# Reshaping a Nanobody Against an AbiTii Domain-Containing Protein

The target is an AbiTii domain-containing protein from Eubacteriales.

Target sequence: MISSKSEYEDFVVKLLNSIISGEKLTPDLFPKYSEKDFLEVLSQCVTDGLVIGYSMSRVASGDPVGQRTGEPYVTIKGLSYIDSISQAKALDIAKAAESQSIIATLRANIATIASFTAILVSVLANLDRIVHNVQRVLSYLNTP

Starting nanobody, numbered sequentially like the target: EVQLVESGGGLVQAGGSLRLSCVASGIKLGDYLGAWYRQPPGNERDWVATIKGGETKYADSVKGRFTVSRDNAKNTLYLQMNSLEPEDTATYYCWDRNDLIWGQGTLVTVSS

Co-folded model of the target and the binder:
Amino acid sequence: MISSKSEYEDFVVKLLNSIISGEKLTPDLFPKYSEKDFLEVLSQCVTDGLVIGYSMSRVASGDPVGQRTGEPYVTIKGLSYIDSISQAKALDIAKAAESQSIIATLRANIATIASFTAILVSVLANLDRIVHNVQRVLSYLNTP
Amino acid sequence: EVQLVESGGGLVQAGGSLRLSCVASGIKLGDYLGAWYRQPPGNERDWVATIKGGETKYADSVKGRFTVSRDNAKNTLYLQMNSLEPEDTATYYCWDRNDLIWGQGTLVTVSS
Repeated sequence: MISSKSEYEDFVVKLLNSIISGEKLTPDLFPKYSEKDFLEVLSQCVTDGLVIGYSMSRVASGDPVGQRTGEPYVTIKGLSYIDSISQAKALDIAKAAESQSIIATLRANIATIASFTAILVSVLANLDRIVHNVQRVLSYLNTP
Repeated sequence: EVQLVESGGGLVQAGGSLRLSCVASGIKLGDYLGAWYRQPPGNERDWVATIKGGETKYADSVKGRFTVSRDNAKNTLYLQMNSLEPEDTATYYCWDRNDLIWGQGTLVTVSS
């Protein structure tokens, strides 16, 4: 059963690419799905003008059936559909990479703060010696 | 070229029997789904029977009266129709799901 927009889109892209590659389009290419699901998607592809080469209809139960009418091919509209899905997936990948970059930046900043904090703690722990040494140096600079 | 040719239809009296044949060429019927549909005059096509890998399924209206079978050596799908009723009058079609093709149909007329 097709249960999401993304799943439907993946089905359509695979169906169109099978036709483009010259692979025989059969329900067996989609073993996860029923033959009814395959025919429903093919019917929608034909209705939407993505594919030429099939005539789709319905039987008395409402179930789809089809007739190959010639050599199937993907229209310009079908190619544009594939491109649009590819662009949408590329955008999702870019957003995921941006999120990883942000996380990496945060980890680097935390590491920098930890290093600076360690330096501050060291200075504070030795504050008396630092103050004493500065006073001694200042004393030498004021000696005639 | 893929082709399905039905034969065996004709005029028969109610209660009679007919055996329909669907000979495939250019494809192997094999273990994949083969099906019979029928189209009564003035109505939409309706499913009759399916055979897939030796498993058979039938529409409720034909259970116990019709038997679908396959002879892979002859690449032929059969429909044995017994106890025919006038409601069985239709053009009977063979359908191949793998190639999305139909045969030309064979007319069965059942007289009362």

All structures and binding outcomes described here were computed; none was measured in a laboratory.

## Round 1: K28→D

K28 sits in CDR1, the nanobody's first binding loop, and had no steady contact with the target. The mutation replaced its positive charge with a negative one. The change is predicted to be tolerated, scoring level with the starting design, which remained the working design. D28 made no steady contact either, so the charge reversal probably had little nearby to act on.

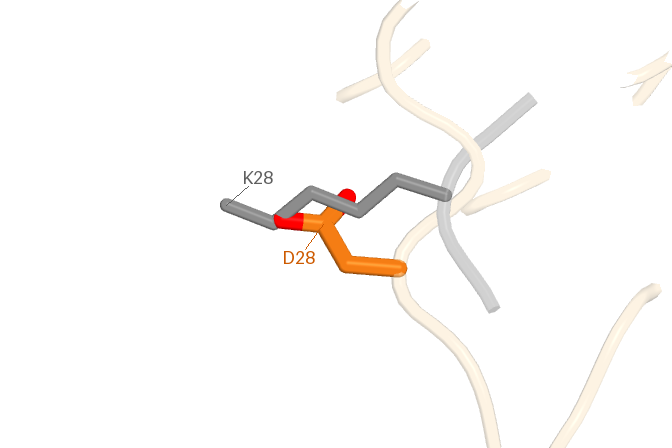
K28→D, with the old side chain in gray and the new one in orange; no target residue is close enough to be drawn. In every panel, a dashed line is a polar contact in that particular model; the text counts only contacts that most of the models share.

## Round 2: K52→Y

K52, in CDR2, made only slight contact with the target's E35. Tyrosine exchanged its flexible, positively charged chain for an aromatic ring. The predicted effect was negative, and K52 stayed. The model gave no reliable placement for the variant, so there are no new contacts to interpret. One plausible factor is the loss of a positive charge near an acidic residue.

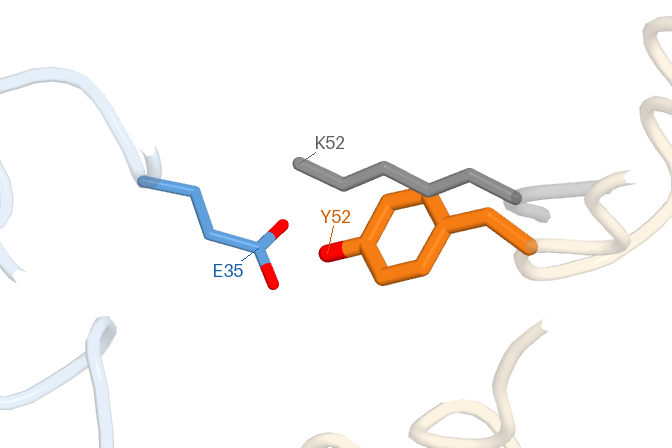
K52→Y, shown beside the target's E35.

## Round 3: N98→Y

N98, in CDR3, lay at the edge of the target's K24–D28 stretch, touching each of those residues only lightly. The mutation put a larger, aromatic side chain there. The variant scored above the starting design and became the new working design, carrying Y98 forward. Y98 packed against the target's T26 and P27, and its larger surface probably suited this spot better than asparagine's small polar group.

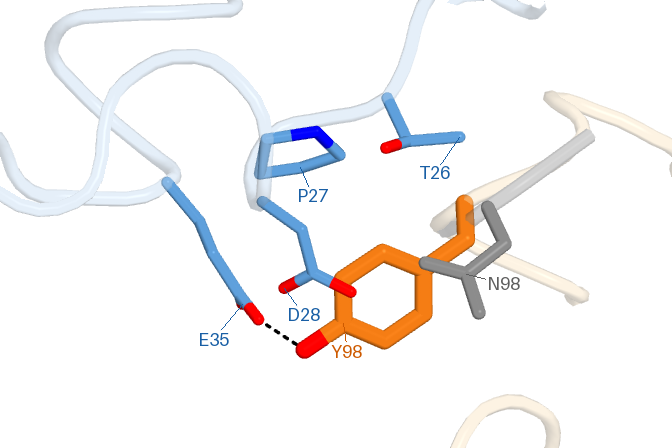
N98→Y, with the target's T26, P27, D28 and E35.

## Round 4: Y32→H, W95→Q, R97→K and L100→V

This round changed one CDR1 residue and three in CDR3. Y32 hydrogen-bonded to the target's D28. W95 packed on V65, and its side chain bonded to the backbone of G66. R97 packed on E35 and formed a salt bridge with it. L100 packed on L39, Y54 and Q67, while its backbone paired with that of R68.

Together, the mutations are predicted to be severely damaging, and none was kept. The variant had no dependable modelled pose. With four changes at once, the loss can't be assigned to any one of them.

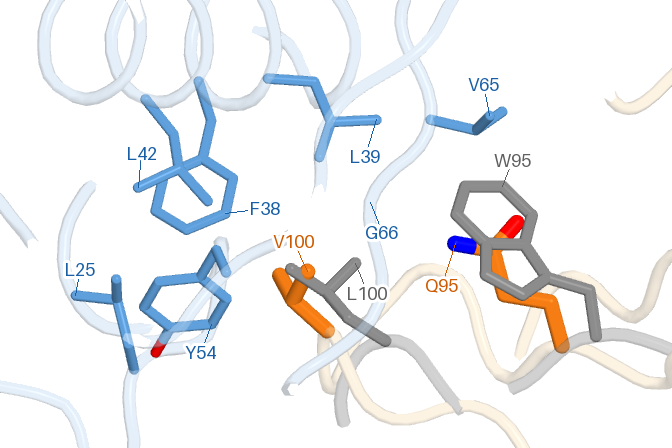
L100→V and W95→Q, near target residues including L39, Y54, V65 and G66.

## Round 5: L100→V

Here the CDR3 mutation L100→V was tested alone. L100 still packed on the target's L39, Y54 and Q67, with its backbone bonded to R68's. Valine is also nonpolar, but smaller.

The variant scored far below the working design, so L100 stayed. Its binding pose could not be modelled with confidence. The likely problem is lost bulk, since valine keeps the nonpolar character but offers less surface to the target.

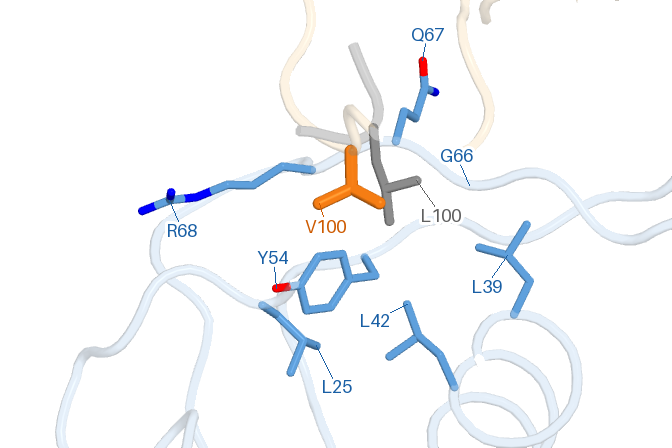
L100→V, with target residues including L39, Y54, Q67 and R68.

## Round 6: L100→N

The same leucine, with the same contacts, was next replaced by asparagine, which is polar and also offers less nonpolar surface.

This too is predicted to be strongly damaging, and L100 was retained. Again, no trustworthy pose emerged. Asparagine's polar side chain was probably a poor substitute for leucine beside the target's L39 and Y54.

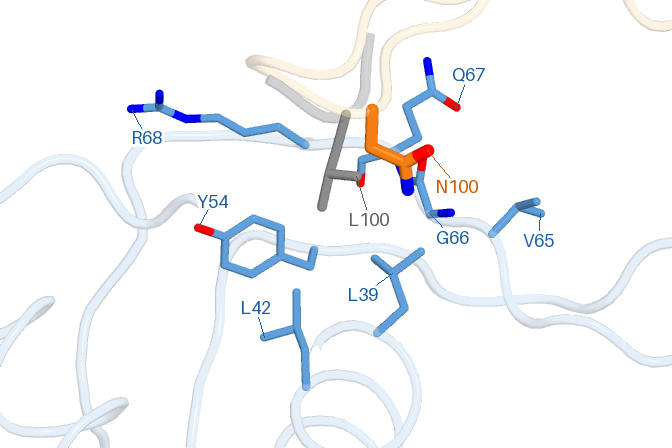
L100→N, laid onto the earlier design's pose, with target residues including L39, Y54, Q67 and R68.

## Round 7: R97→T, Y98→T, L100→Y and I101→A

Four CDR3 residues changed together. R97 held its salt bridge with the target's E35, Y98 packed on T26 and P27, and L100 kept its contacts with L39, Y54, Q67 and the R68 backbone. I101 only grazed R68.

The combined predicted effect was strongly negative, and the working design was unchanged. With the complex left unresolved by the model, the cause is unclear. In particular, the result doesn't show how tyrosine at position 100 would behave by itself.

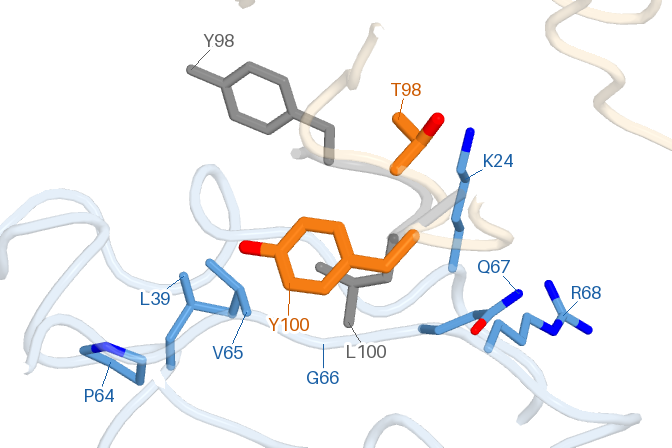
L100→Y and Y98→T, laid onto the earlier design's pose, with target residues including K24, L39, G66 and R68.

## Round 8: R97→L

R97, in CDR3, packed on the target's E35 and formed a salt bridge with it. Leucine can still pack, but it can't form that ionic contact.

The mutation is predicted to be highly advantageous, and L97 joined Y98 in the working design. L97 packed on P27, E35 and L39. Elsewhere, the binder's L33 and K52 gained packing on E35 and W95 gained packing on L39, while L100 lost its contact with L39. A nonpolar side chain beside P27 and L39 probably more than repaid the lost salt bridge.

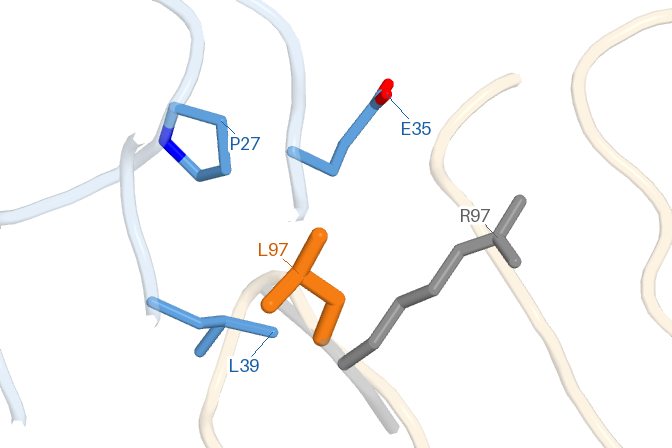
R97→L, with the target's P27, E35 and L39.

## Round 9: G34→V and D99→N

G34, in CDR1, had no steady target contact. D99, in CDR3, formed a salt bridge with the target's K24. Valine added bulk at the first position, and asparagine removed the charge at the second.

The pair scored above the working design, and both mutations were carried forward. V34 still made no steady contact, while N99 replaced the salt bridge with a hydrogen bond to K24. The framework residue W102 lost its side-chain bond to the G66 backbone. These contacts don't explain the gain, and the two mutations were not tested separately.

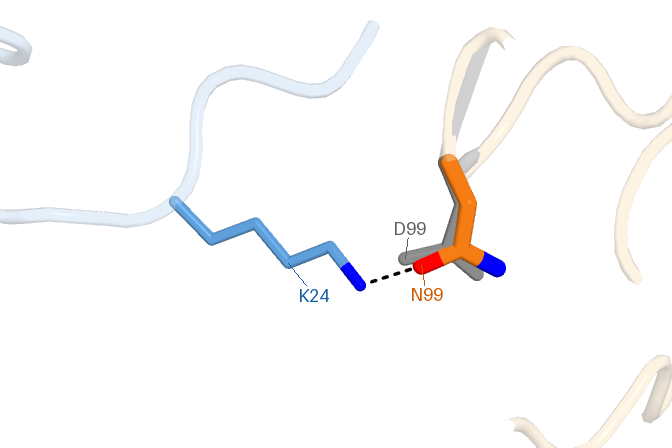
D99→N, beside the target's K24.

## Round 10: L100→S

L100 now packed on the target's Y54, G66 and Q67, with its backbone still bonded to R68's. Serine is small and polar.

The mutation is predicted to be severely damaging, so leucine remained. The model offered no firm pose for the variant. As with valine and asparagine, the substitute provided less nonpolar surface, which probably weakened this part of the interface.

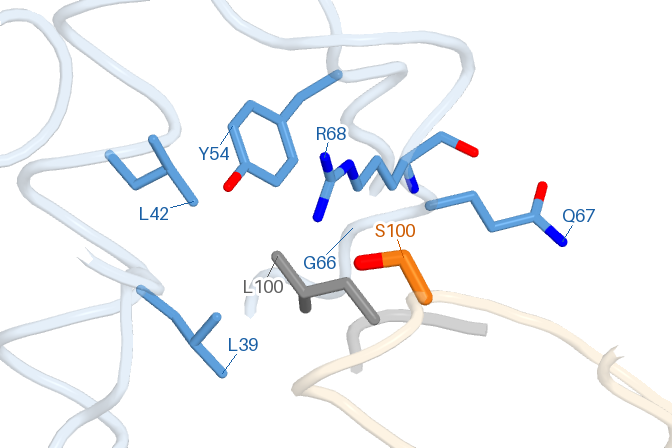
L100→S, with target residues including L39, Y54, G66 and R68.

## Round 11: D31→N, V34→Q, L97→R and Y98→N

D31 and V34, both in CDR1, had no steady target contacts. In CDR3, L97 packed on the target's P27, E35 and L39, and Y98 on K24 and T26. The mutations restored the starting residues at positions 97 and 98.

The variant fell far below the working design, and all four were dropped. It lacked a reliable pose. Losing the nonpolar L97 and aromatic Y98 may have contributed, but the combination can't separate their effects from those of the CDR1 changes.

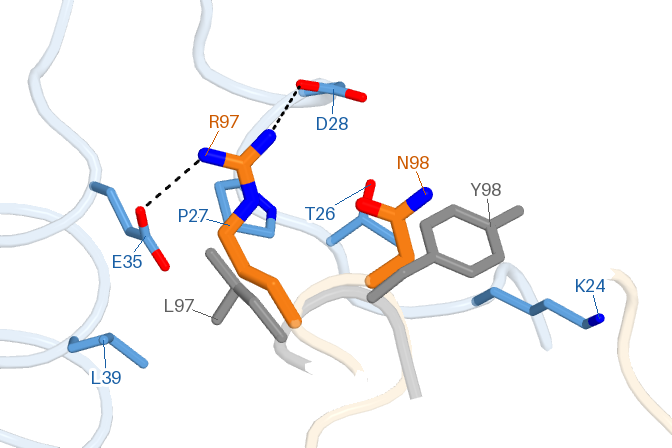
L97→R and Y98→N, with target residues including K24, T26, P27, E35 and L39.

## Round 12: E55→S

E55, in CDR2, had no steady contact with the target. Serine removed its negative charge and shortened the side chain.

The predicted effect was essentially neutral, and E55 was kept. S55 also made no steady contact, consistent with a position that contributes little directly to the interface.

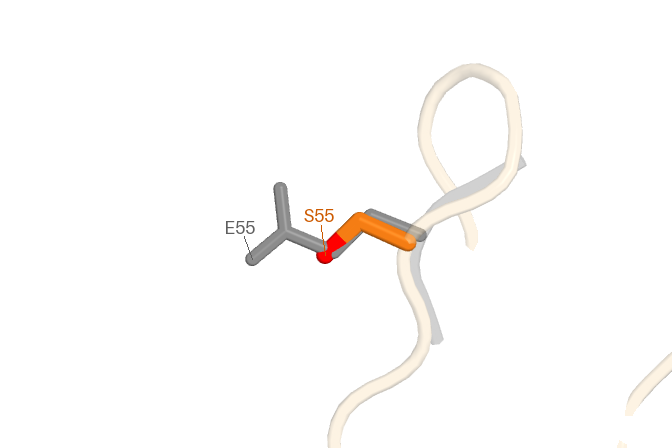
E55→S, with no target residue close enough to be drawn.

## Round 13: K28→T, D31→N, Y32→N and L100→F

Three mutations fell in CDR1, where K28 and D31 had no steady target contacts and Y32 only brushed D28. The fourth replaced L100, which packed on the target's Y54, G66 and Q67 and bonded to R68 through its backbone, with a larger aromatic residue.

Together they are predicted to be advantageous, and all four entered the working design. F100 kept the backbone bond and packed on F38, L39, L42, Y54, G66, Q67 and R68. W102 regained its side-chain bond to the G66 backbone. The broader nonpolar contact around F100 is a likely contributor, though no variant isolated it from the CDR1 changes.

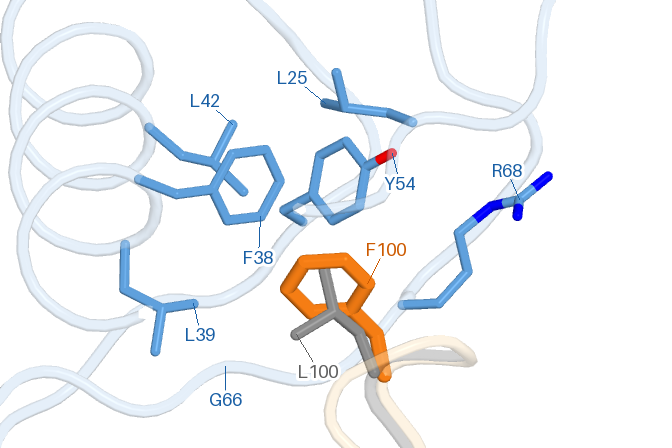
L100→F, with target residues including F38, L39, L42, Y54 and R68.

## Round 14: K52→Y, W95→L, N99→D and F100→L

K52 now both packed on the target's E35 and formed a salt bridge with it. W95 packed on V65 and bonded to the G66 backbone, N99 hydrogen-bonded to K24, and F100 held its broad set of contacts. The mutations altered all four positions, returning 99 and 100 to their starting residues.

The predicted effect was strongly negative, and the working design stood. No settled pose was available to show which contacts survived, so the damage belongs to the group.

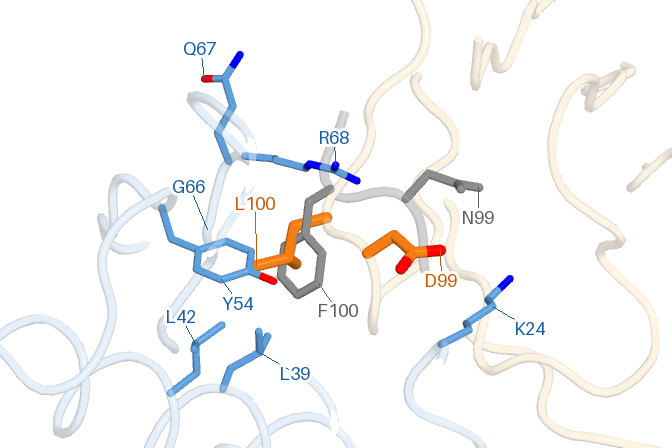
F100→L and N99→D, with target residues including K24, L39, L42, Y54 and R68.

## Round 15: L97→Y

L97 packed on the target's P27, E35, F38 and L39. Tyrosine is larger and aromatic, with a polar hydroxyl group.

The variant scored far below the working design, so L97 stayed. Y97 packed only on L39. K52 gained a salt bridge with D28 and W95 gained packing on G66, but neither offset the predicted loss. Tyrosine's different size and shape probably suited this site poorly.

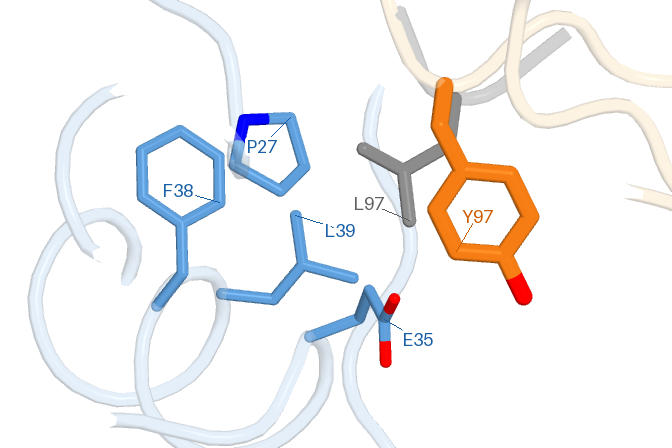
L97→Y, with the target's P27, E35, F38 and L39.

## Round 16: W95→L

W95 packed on the target's V65, and its side chain bonded to the G66 backbone. Leucine is nonpolar but smaller, and its side chain can't hydrogen-bond.

The mutation is predicted to be severely damaging, and W95 was retained. L95 made only marginal contact with G66, while L97 lost its packing on P27 and E35. A new hydrogen bond from R45 to the target's S57 did not compensate. Tryptophan's size and hydrogen-bonding ability both probably matter here.

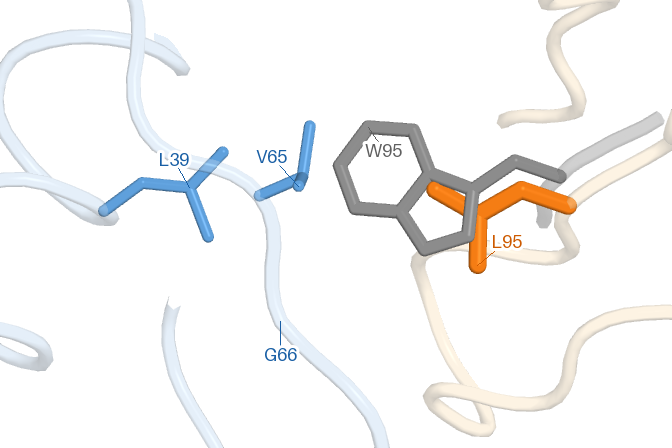
W95→L, with the target's L39, V65 and G66.

## Round 17: L97→H

This mutation put histidine, a polar aromatic residue, in place of L97 and its contacts with the target's P27, E35, F38 and L39.

It is predicted to be strongly damaging, and leucine was kept. H97 packed only on E35. Its more polar ring was probably less suited than leucine to the nonpolar surface nearby.

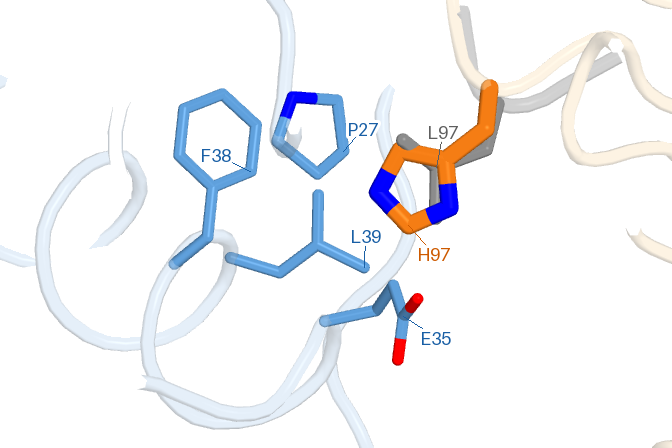
L97→H, with the target's P27, E35, F38 and L39.

## Round 18: Y98→H

Y98 packed on the target's T26, P27 and D28 and hydrogen-bonded to D28. Histidine kept an aromatic ring but made it smaller.

The swap is predicted to be tolerated, with no clear gain, so Y98 stayed. H98 kept the packing on T26 and P27 and the hydrogen bond to D28, which probably explains the similar score.

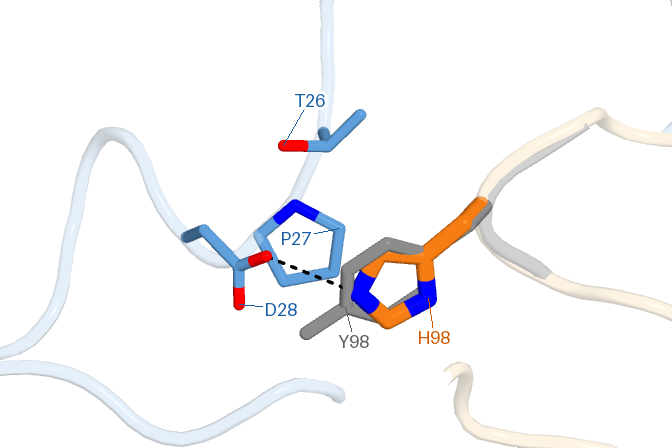
Y98→H, with the target's T26, P27 and D28.

## The final design

The best design was the one established in round 13. It carries K28→T, D31→N, Y32→N, G34→V, R97→L, N98→Y, D99→N and L100→F, and is predicted to bind far better than the start.

Final nanobody: EVQLVESGGGLVQAGGSLRLSCVASGITLGNNLVAWYRQPPGNERDWVATIKGGETKYADSVKGRFTVSRDNAKNTLYLQMNSLEPEDTATYYCWDLYNFIWGQGTLVTVSS

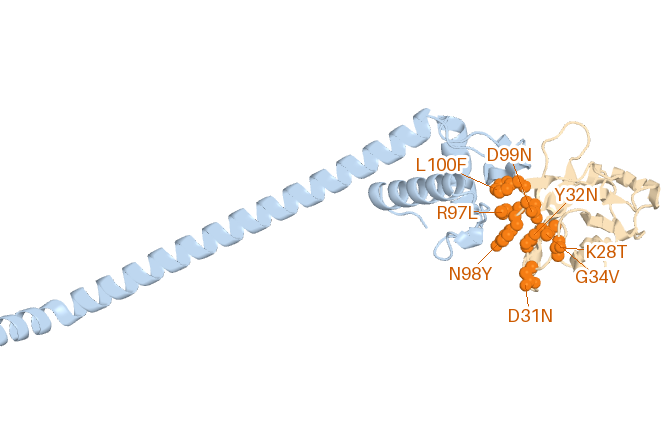
The whole final complex, with the target in pale blue, the binder in pale orange, and side chains that differ from the start as orange spheres.

## What this target wants from a binder

The predictions favor a CDR3 centered on W95, L97 and F100. Position 95 needs tryptophan's broad ring and its side-chain bond to the G66 backbone; leucine was a poor replacement. Position 97 favors leucine against P27, E35, F38 and L39, over the original arginine and over tyrosine or histidine.

Position 100 needs substantial nonpolar bulk beside L39 and Y54. Valine, asparagine and serine each failed alone in the predictions. Phenylalanine looks promising, but its benefit was seen only alongside CDR1 changes.

At position 98, an aromatic residue suits T26 and P27, with tyrosine and histidine scoring alike. N99 can hydrogen-bond to K24, though its separate value is unproven. K52 is worth keeping for its contact with E35, since tyrosine there was predicted to be harmful. Positions 28 and 55 tolerated the single changes tried, so they look like weaker levers than the CDR3 core.